The surface covered by the binder, a nanobody, lay across strands and neighbouring loops of a Cupin type-2 domain-containing protein. It presented histidine, proline and phenylalanine rings among polar and charged side chains.

Target sequence: MDYSINENDVPWTPHPTGLDGVEMKKLRSKENGTFQESIALVKIERGALVPSHIHQKEDDNLYILAGSGKMKVADKLYELKKGVQITVPAGIQHEIFDITEELLIYDVFAPGTF

Starting nanobody: QVKLEESGGGSVQTGGSLRLTCAASGRTSSLAAMGWFRQAPGKEREFVSGIHFGFGMIGYADSVKGRFTISRDNAKNTVDLQMNSLKPEDTAIYYCAATSGYRWFENQDKYDYWGQGTQVTVSS

Predicted structure:
């Protein structure tokens, strides 16, 4: 088992939901022996939208590495910028919008979903 | 092909609950998502809720958030819509839909298979 991964060795791929302007790098998944959580980088183009949705069983933990946008979690609104961390508990609606600079997100789902 | 069959519709008073079930049969292994849409008399069909298989994402229309819950039983190839706190505005024909490709849940043009619909009537 290799305990290290360099993101430069992982290609960007279209997000599995088919959302326009959203790409993903799977860093940790069941394919490389990670079962308790799933870890990805997510890139969201300027002007794209991640419509309101829920993860049924997973907490969605986002850390903003770069970019600018807004995120609604339940009835609360947050500005997204470098250094902001958001935890969205399982079952809580959230949406990402007003993306004025491409977002780069370190994203951790717990428990694992991919 | 895939066949979708809705059940569980009916009449209920305001504040009541109903549970709709959509059963998928046929070549279901390629399905990527299922959803519920509804059409009230004289209105366009609208998205209600959807579930992405394999990725676990769930979406709800704003008008049903907090009242409706979508769930899937993988073993039975069914998707249920639990509808609580029903309002007269929820009166519609509810359609189940499924797709083997996927786009975001709300895009009804990307759903390949449709059920015949089940009537839900909510009286005052």
């Amino acid at each position: 088992m290799d305990y290290s991964i360099n993101e430069n060795d992982v290609p960007w791929t279209p997000h599995p939901t088919g959302l326009d302007g959203v790409e993903m790098k799977k860093l940790r998944s069941k394919e490389n022996g990670t079962f308790q959580e799933s870890i990805a980088l997510v890139k969201i183009e300027r002007g794209a939208l991640v419509p309101s949705h829920i993860h049924q069983k997973e907490d969605d933990n986002l850390y903003i590495l770069a970019g600018s946008g807004k995120m609604k979690v339940a009835d609360k609104l947050y500005e997204l910028k470098k250094g902001v961390q958001i935890t969205v508990p399982a079952g809580i609606q959230h949406e990402i919008f007003d993306i004025t600079e491409e977002l780069l997100i370190y994203d951790v789902f717990a428990p694992g979903t991919f | 092909q895939v066949k979708l069959e809705e059940s569980g519709g009916g009449s209920v008073q305001t504040g009541g609950s109903l549970r709709l079930t959509c059963a998928a049969s046929g070549r279901t292994s390629s399905l990527a998502a299922m959803g519920w849409f509804r059409q009230a008399p004289g209105k366009e069909r609208e998205f209600v809720s959807g579930i992405h298989f394999g990725f676990g994402m769930i979406g709800y229309a704003d008008s049903v958030k907090g009242r409706f819950t979508i769930s899937r039983d993988n073993a039975k190839n069914t998707v249920d819509l639990q509808m609580n706190s029903l309002k007269p505005e929820d009166t519609a024909i509810y359609y189940c839909a499924a797709t083997s490709g996927y786009r975001w849940f709300e895009n009804q043009d990307k759903y390949d298979y449709w059920g015949q619909g089940t009537q839900v009537t909510v009286s005052s």

All structures and binding outcomes described here were predicted computationally rather than measured. Residues are numbered sequentially along each chain, not by an antibody scheme. Every mutation was made in the binder, on the best design so far (the incumbent). The first incumbent was the starting nanobody, which could not be placed reliably on the target.

## Variant 1

In the Arg103His/Trp104Phe variant, predicted binding was about as strong as in the incumbent. Neither design had a dependable pose, so no contacts were available to interpret these CDR3 mutations. The starting sequence was retained.

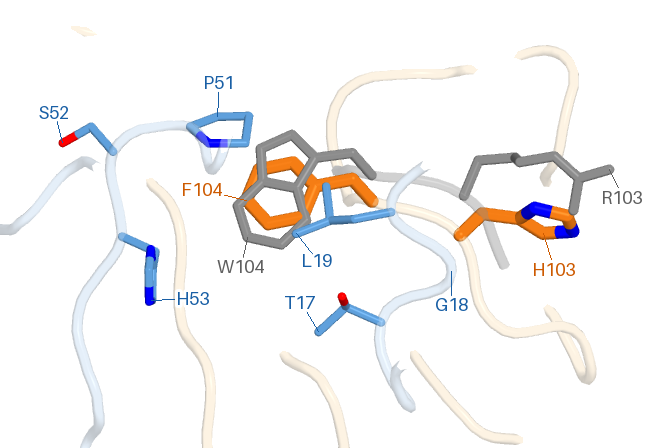
Arg103His and Trp104Phe near target Thr17, Leu19 and Pro51, with old side chains in gray, new ones in orange and target residues in blue. Dashes in these pictures mark polar contacts in a single prediction; a bond that most other predictions lack is treated as absent in the text.

## Variant 2

Phe55Ser with Gly56Tyr was predicted to render the nanobody less potent at binding the target. The pair removed an aromatic ring from one CDR2 position and placed another at the adjacent glycine. The pose remained uncertain, leaving the decline unexplained, and both mutations were discarded.

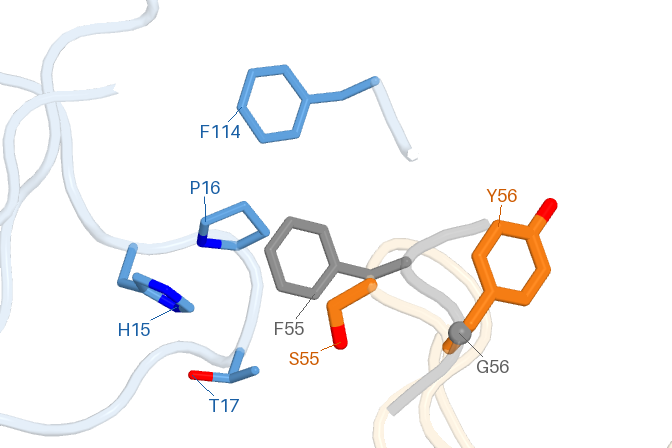
Phe55Ser and Gly56Tyr with target His15, Pro16, Thr17 and Phe114.

## Variant 3

In the predictions, the His52Ile mutant looked like an improvement. The nanobody now adopted a well-defined pose, with Ile52 of CDR2 resting against target Thr17. An aliphatic side chain may have suited the threonine methyl group better than the polar imidazole had. His52Ile was carried forward.

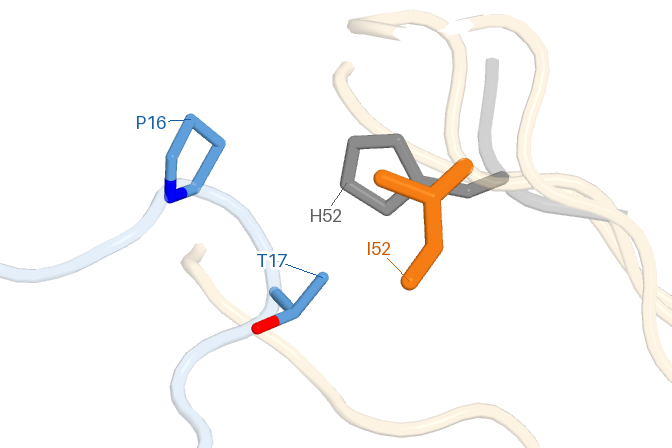
His52Ile beside target Pro16 and Thr17.

## Variant 4

Set against the incumbent, the Gly56Arg/Met57Tyr variant was predicted to bind more weakly. In CDR2, Gly56 had formed a main-chain hydrogen bond with target Gln56, while Met57 had lain against target Thr17, His53 and His55. The variant could not be positioned with confidence and was dropped. Either bulkier residue might have crowded this stretch of the interface.

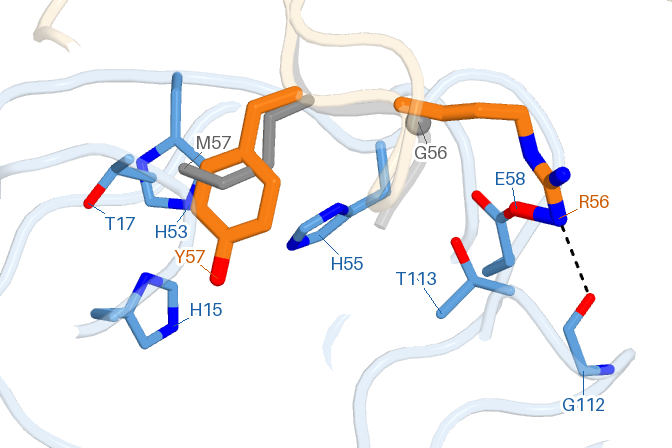
Gly56Arg and Met57Tyr with target Thr17, His53, His55, Glu58 and Thr113.

## Variant 5

Phe55Ile with Met57Gln amounted to a large loss for predicted binding. The binder's Phe55 had nestled among target His15, Pro16, Met24, Phe109 and Phe114, with its backbone hydrogen-bonded to target His55 and Thr113. No reliable pose survived, and the pair was rejected. Isoleucine's branching close to the backbone or glutamine's polarity could have been responsible, but their effects were not separated.

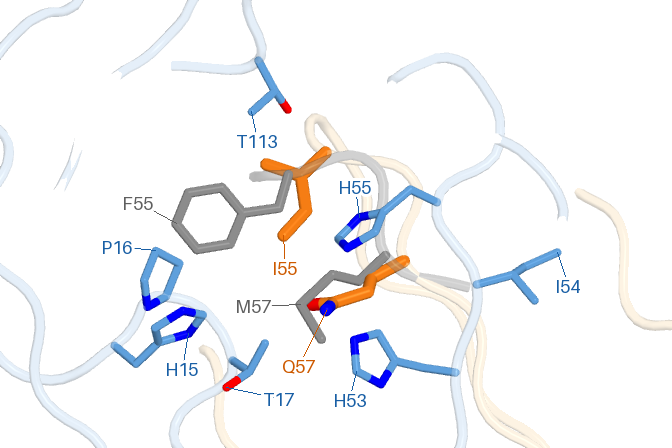
Phe55Ile and Met57Gln with target His15, Pro16, His53 and His55.

## Variant 6

In the Phe55Ser variant, the modelled association with the target was far weaker than in the incumbent. This mutation alone was enough to abolish the defined pose. A small, polar serine presumably could not fill the largely hydrophobic pocket that had held the phenyl ring. The incumbent kept Phe55.

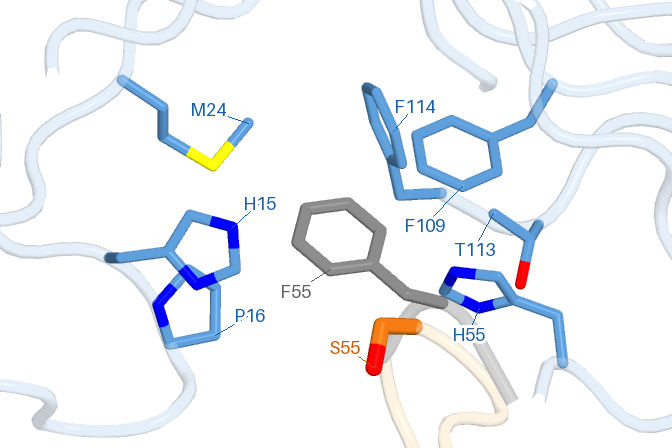
Phe55Ser laid onto the earlier design's pose, with target His15, Pro16, Met24, Phe109 and Phe114.

## Variant 7

Gly56Phe was expected to make the nanobody a less potent binder than the incumbent. The placement became uncertain, so the main-chain bond to target Gln56 could no longer be assigned. A large ring probably fitted poorly where the binder's backbone approached the target so closely, consistent with the earlier pairs containing tyrosine or arginine here. The mutation was not kept.

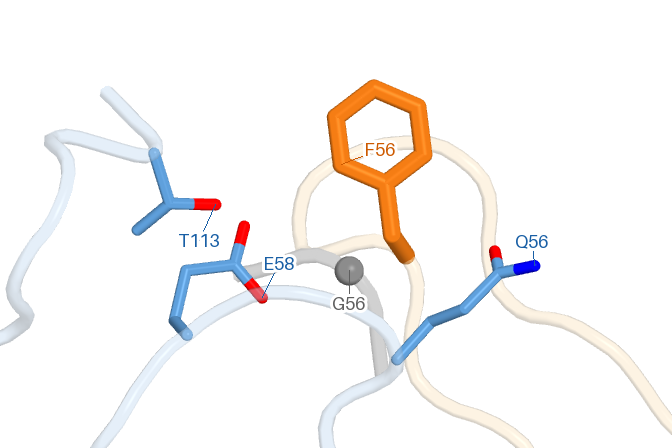
Gly56Phe with target Gln56, Glu58 and Thr113.

## Variant 8

The Arg103Lys mutant looked much like the incumbent in predicted binding. Arg103 in CDR3 had shared a main-chain hydrogen bond with target Thr17, whereas lysine only grazed target Pro16 and Thr17. Exchanging one long, cationic side chain for another apparently mattered little, despite the missing bond. The incumbent stood.

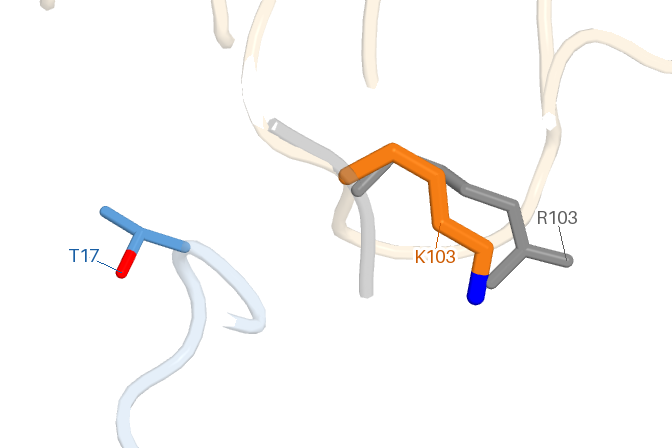
Arg103Lys beside target Thr17.

## Variant 9

Compared with the incumbent, the Arg103Gly variant was computed to bind more tightly. Glycine also gave up the bond to target Thr17 and merely brushed target Pro16, Thr17 and Gly18. However, the binder's adjacent Tyr102 gained packing against target Pro14 and His15. Glycine's flexibility or lack of bulk may have let CDR3 settle in a way that lysine had not allowed. Arg103Gly joined the incumbent.

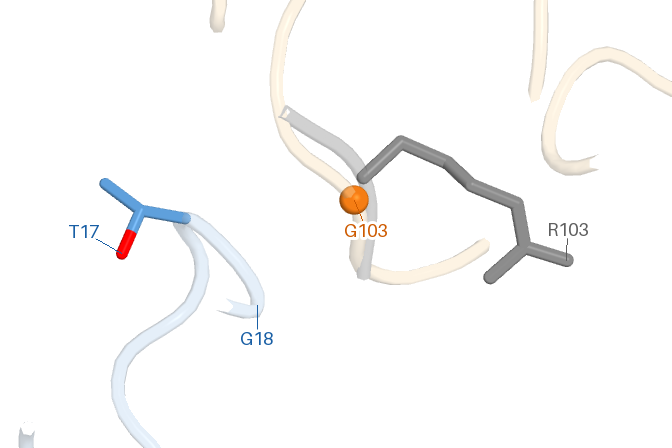
Arg103Gly beside target Thr17 and Gly18.

## Variant 10

Gly56Ser was essentially neutral for predicted binding. Serine preserved the main-chain bond to target Gln56, packed against that residue and hydrogen-bonded to target Glu58. Meanwhile, the backbone bond from this position to target Thr113 disappeared, as did the contact of binder Tyr102 with target Pro14. Gains and losses may have cancelled, and the incumbent was unchanged.

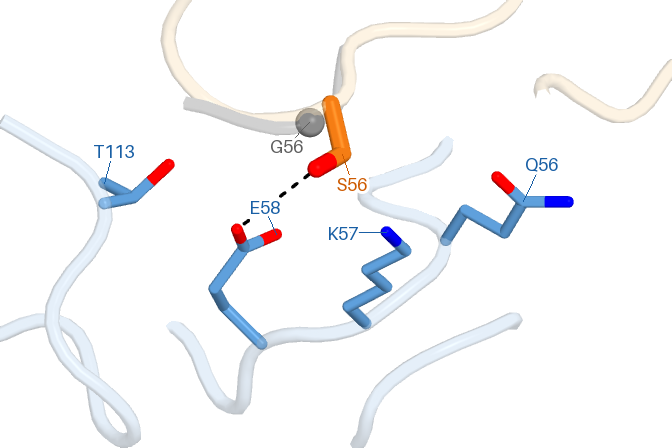
Gly56Ser with target Gln56, Lys57, Glu58 and Thr113.

## Variant 11

In the Phe55Arg/Phe105Gly variant, computed binding was much weaker than in the incumbent. No credible pose remained, and the pair was discarded. Phe105 in CDR3 had made only glancing contact with target His53, whereas Phe55 had filled the hydrophobic pocket. Introducing a charge there was the likelier cause, although a contribution from glycine could not be excluded.

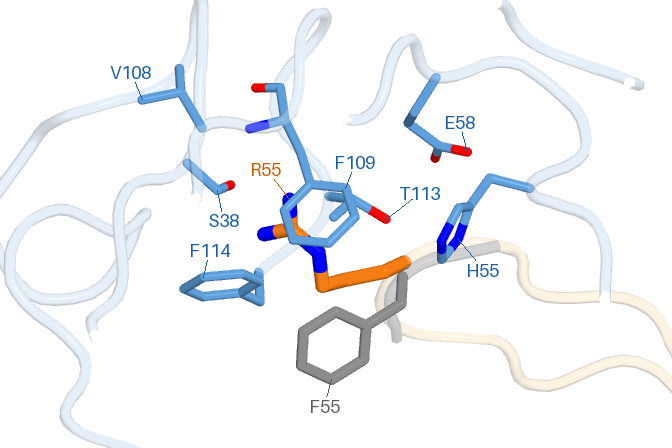
Phe55Arg laid onto the earlier design's pose, with target His55, Glu58, Phe109 and Phe114.

## Variant 12

Gly54Glu was predicted to render the nanobody more potent at binding the target. This CDR2 glycine had scarcely reached target Thr113. Glutamate extended along target Pro16 and Phe114 and formed a salt bridge with target Lys26. The benefit plausibly came from matching its methylene groups to the rings and its carboxylate to the lysine. Gly54Glu was carried forward.

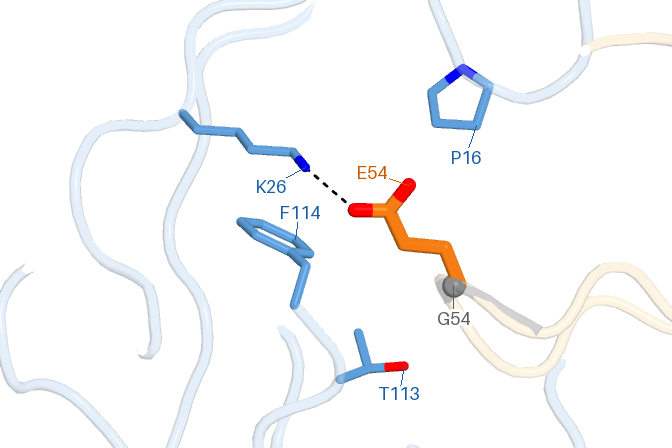
Gly54Glu with target Pro16, Lys26, Thr113 and Phe114.

## Variant 13

As modelled, the Gly56Ser/Thr99Leu mutant appeared to be a step forward. Ser56 retained the main-chain bond to target Gln56, packed against target Gln56 and Lys57, and hydrogen-bonded to target Glu58. Binder Phe55 gained packing with target His55, while Gly103 lost a main-chain bond that it had by then formed with target Pro16.

CDR3 position 99 made no persistent target contact as either threonine or leucine. Because serine alone had been neutral earlier, the gain may have depended on an indirect effect of Leu99 or on the presence of Glu54. Both mutations were kept.

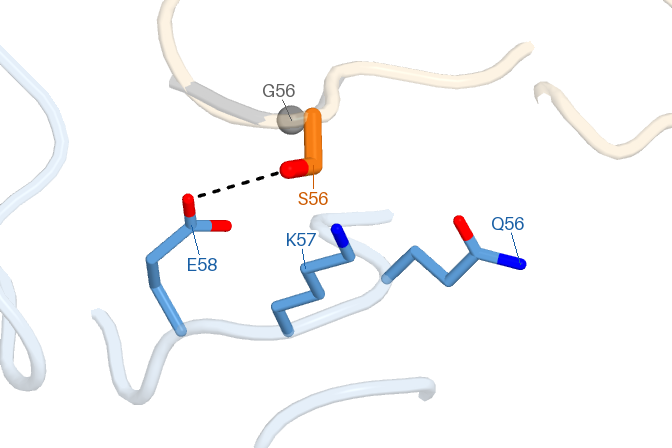
Gly56Ser with target Gln56, Lys57 and Glu58.

## Variant 14

Against the incumbent, the Ile52Leu/Phe55Met/Ile58Pro variant was predicted to bind far more weakly. Leu52 still touched target Thr17, and Met55 stayed in the pocket but no longer reached target Met24 or Phe114. Pro58, also in CDR2, maintained packing with target Ile54 and Gln56 but lost the main-chain hydrogen bond to target Ile54. In CDR3, Trp104 lost contact with target Pro51.

Proline has no amide hydrogen and restricts the backbone, making it a plausible cause, though it was never tested alone. None of the mutations was retained.

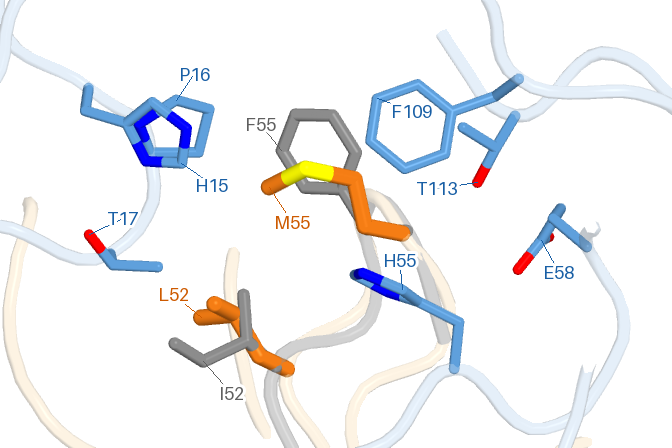
Ile52Leu and Phe55Met with target His15, Pro16, Thr17, His55 and Phe109.

## Variant 15

Taken together, Phe55Leu, Met57Ile and Phe105Ile were a gain for predicted binding. Leu55 retained packing with target Pro16, His55, Phe109 and Phe114 and the backbone bond to target His55, but relinquished target His15, Met24 and Thr113. Ile57 lay against target His53 and His55 without reaching target Thr17, and Ile105 made no lasting contact. Target Pro16 gained binder Ile52 as a packing partner and lost binder Tyr102.

These mostly reduced contacts did not explain the improvement, and no single mutation could be credited. All three entered the incumbent.

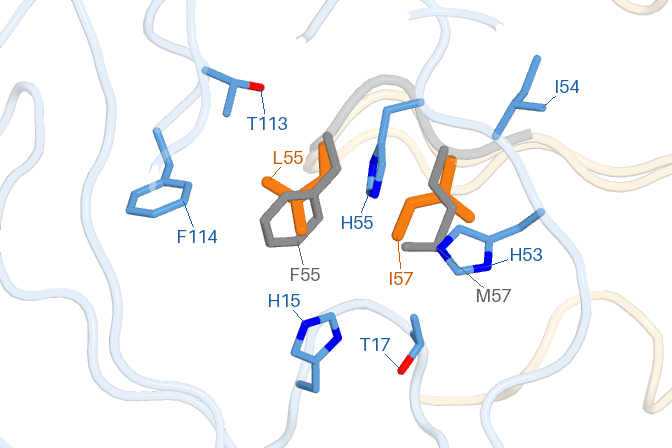
Phe55Leu and Met57Ile with target His15, Thr17, His53, His55 and Phe114.

## Variant 16

In the Leu55Phe/Tyr102Trp variant, the predicted hold on the target was weaker than in the incumbent. Phenylalanine recovered contacts with target His15, Met24 and Thr113, but no longer packed against target His55. Trp102 touched target Pro14 and Pro16, where tyrosine had touched Pro14 and His15, and binder Ile52 lost its contact with target Pro16. Either larger ring may have disturbed the fit around this target loop. The pair was rejected.

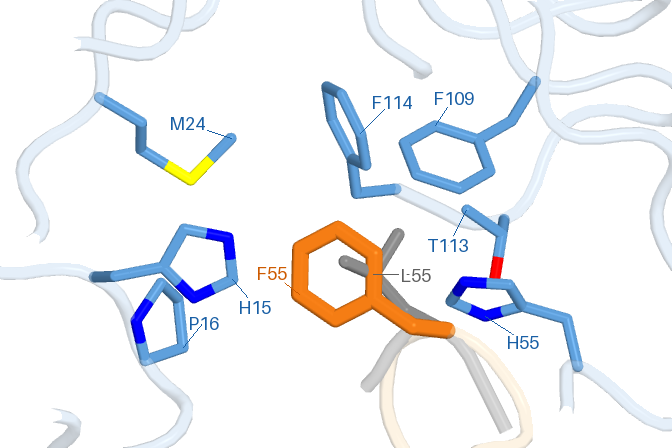
Leu55Phe with target His15, Pro16, Met24, His55, Phe109 and Phe114.

## Variant 17

Trp104Phe was expected to leave the nanobody a far less potent binder. Tryptophan had spanned target Thr17, Leu19 and Pro51. Phenylalanine kept the main-chain bond to target Thr17 but packed only against target Leu19, suggesting that this patch needed the broader indole. A new backbone bond from binder Ile70 to target Gln56 and renewed contact of binder Tyr102 with target Pro16 did not compensate. Trp104 was retained.

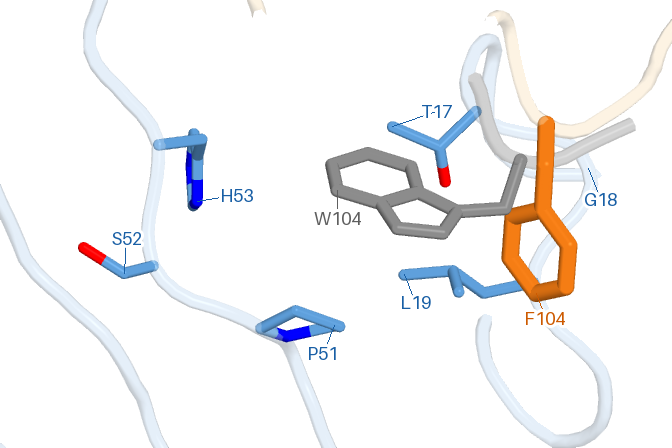
Trp104Phe with target Thr17, Gly18, Leu19 and Pro51.

## Variant 18

The Ile57Val mutant looked roughly equivalent to the incumbent in modelled binding. The shorter side chain still met target His53 but not target His55, and binder Ile52 lost its packing with target Pro16. These contacts seemed dispensable in this setting. The incumbent remained in place.

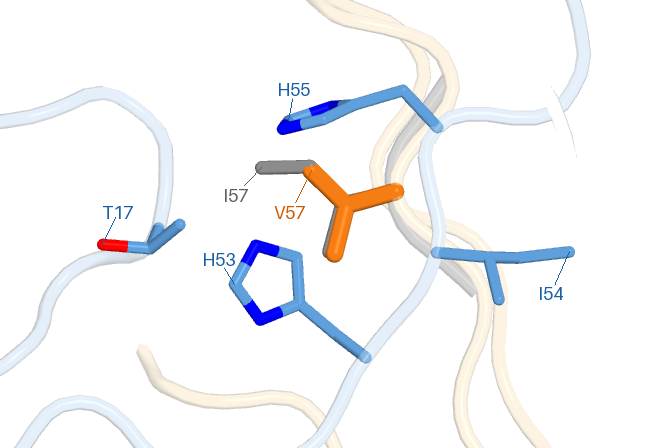
Ile57Val with target Thr17, His53, Ile54 and His55.

## Final design and target preferences

The best design was variant 15, whose predicted binding far exceeded that of the starting nanobody and whose interface was modelled with confidence. It carried His52Ile, Gly54Glu, Phe55Leu, Gly56Ser, Met57Ile, Thr99Leu, Arg103Gly and Phe105Ile.

Final sequence: QVKLEESGGGSVQTGGSLRLTCAASGRTSSLAAMGWFRQAPGKEREFVSGIIFELSIIGYADSVKGRFTISRDNAKNTVDLQMNSLKPEDTAIYYCAALSGYGWIENQDKYDYWGQGTQVTVSS

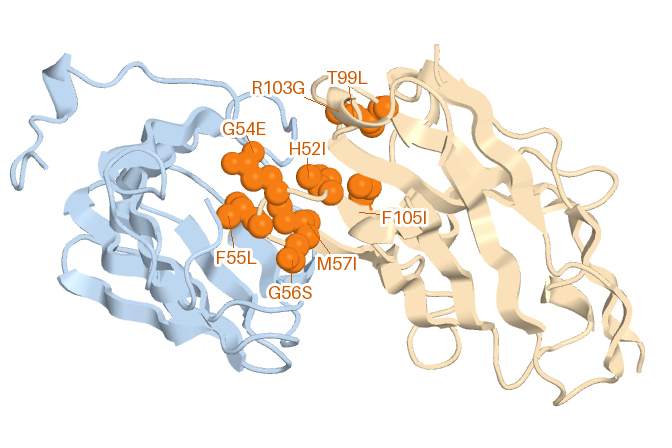
The final complex, with the target in pale blue, the binder in pale orange and side chains that differ from the start as orange spheres.

The predictions favored an interface carried mainly by CDR2. At its centre, binder position 55 called for a hydrophobic side chain against target Pro16, Phe109 and Phe114, a role that both leucine and phenylalanine served. Around it, the favored residues were isoleucine at 52 against target Pro16 and Thr17, glutamate at 54 paired with target Lys26, a small residue at 56 (serine or glycine), and isoleucine or valine at 57 against target His53. Main-chain hydrogen bonds joined binder Ser56 and Ile58 to target Gln56 and Ile54, respectively. In CDR3, the predictions favored tryptophan at 104 across target Thr17, Leu19 and Pro51, and glycine at 103 beside a Tyr102 resting on target Pro14 and His15.

The clearest choices to avoid, each predicted to weaken binding on its own, were serine at binder position 55 and phenylalanine at 56 or 104. Arginine, isoleucine or methionine at 55, other bulky residues at 56, glutamine or tyrosine at 57, proline at 58 and tryptophan at 102 also appeared in disfavored variants, but only alongside other mutations, so their individual costs remained uncertain.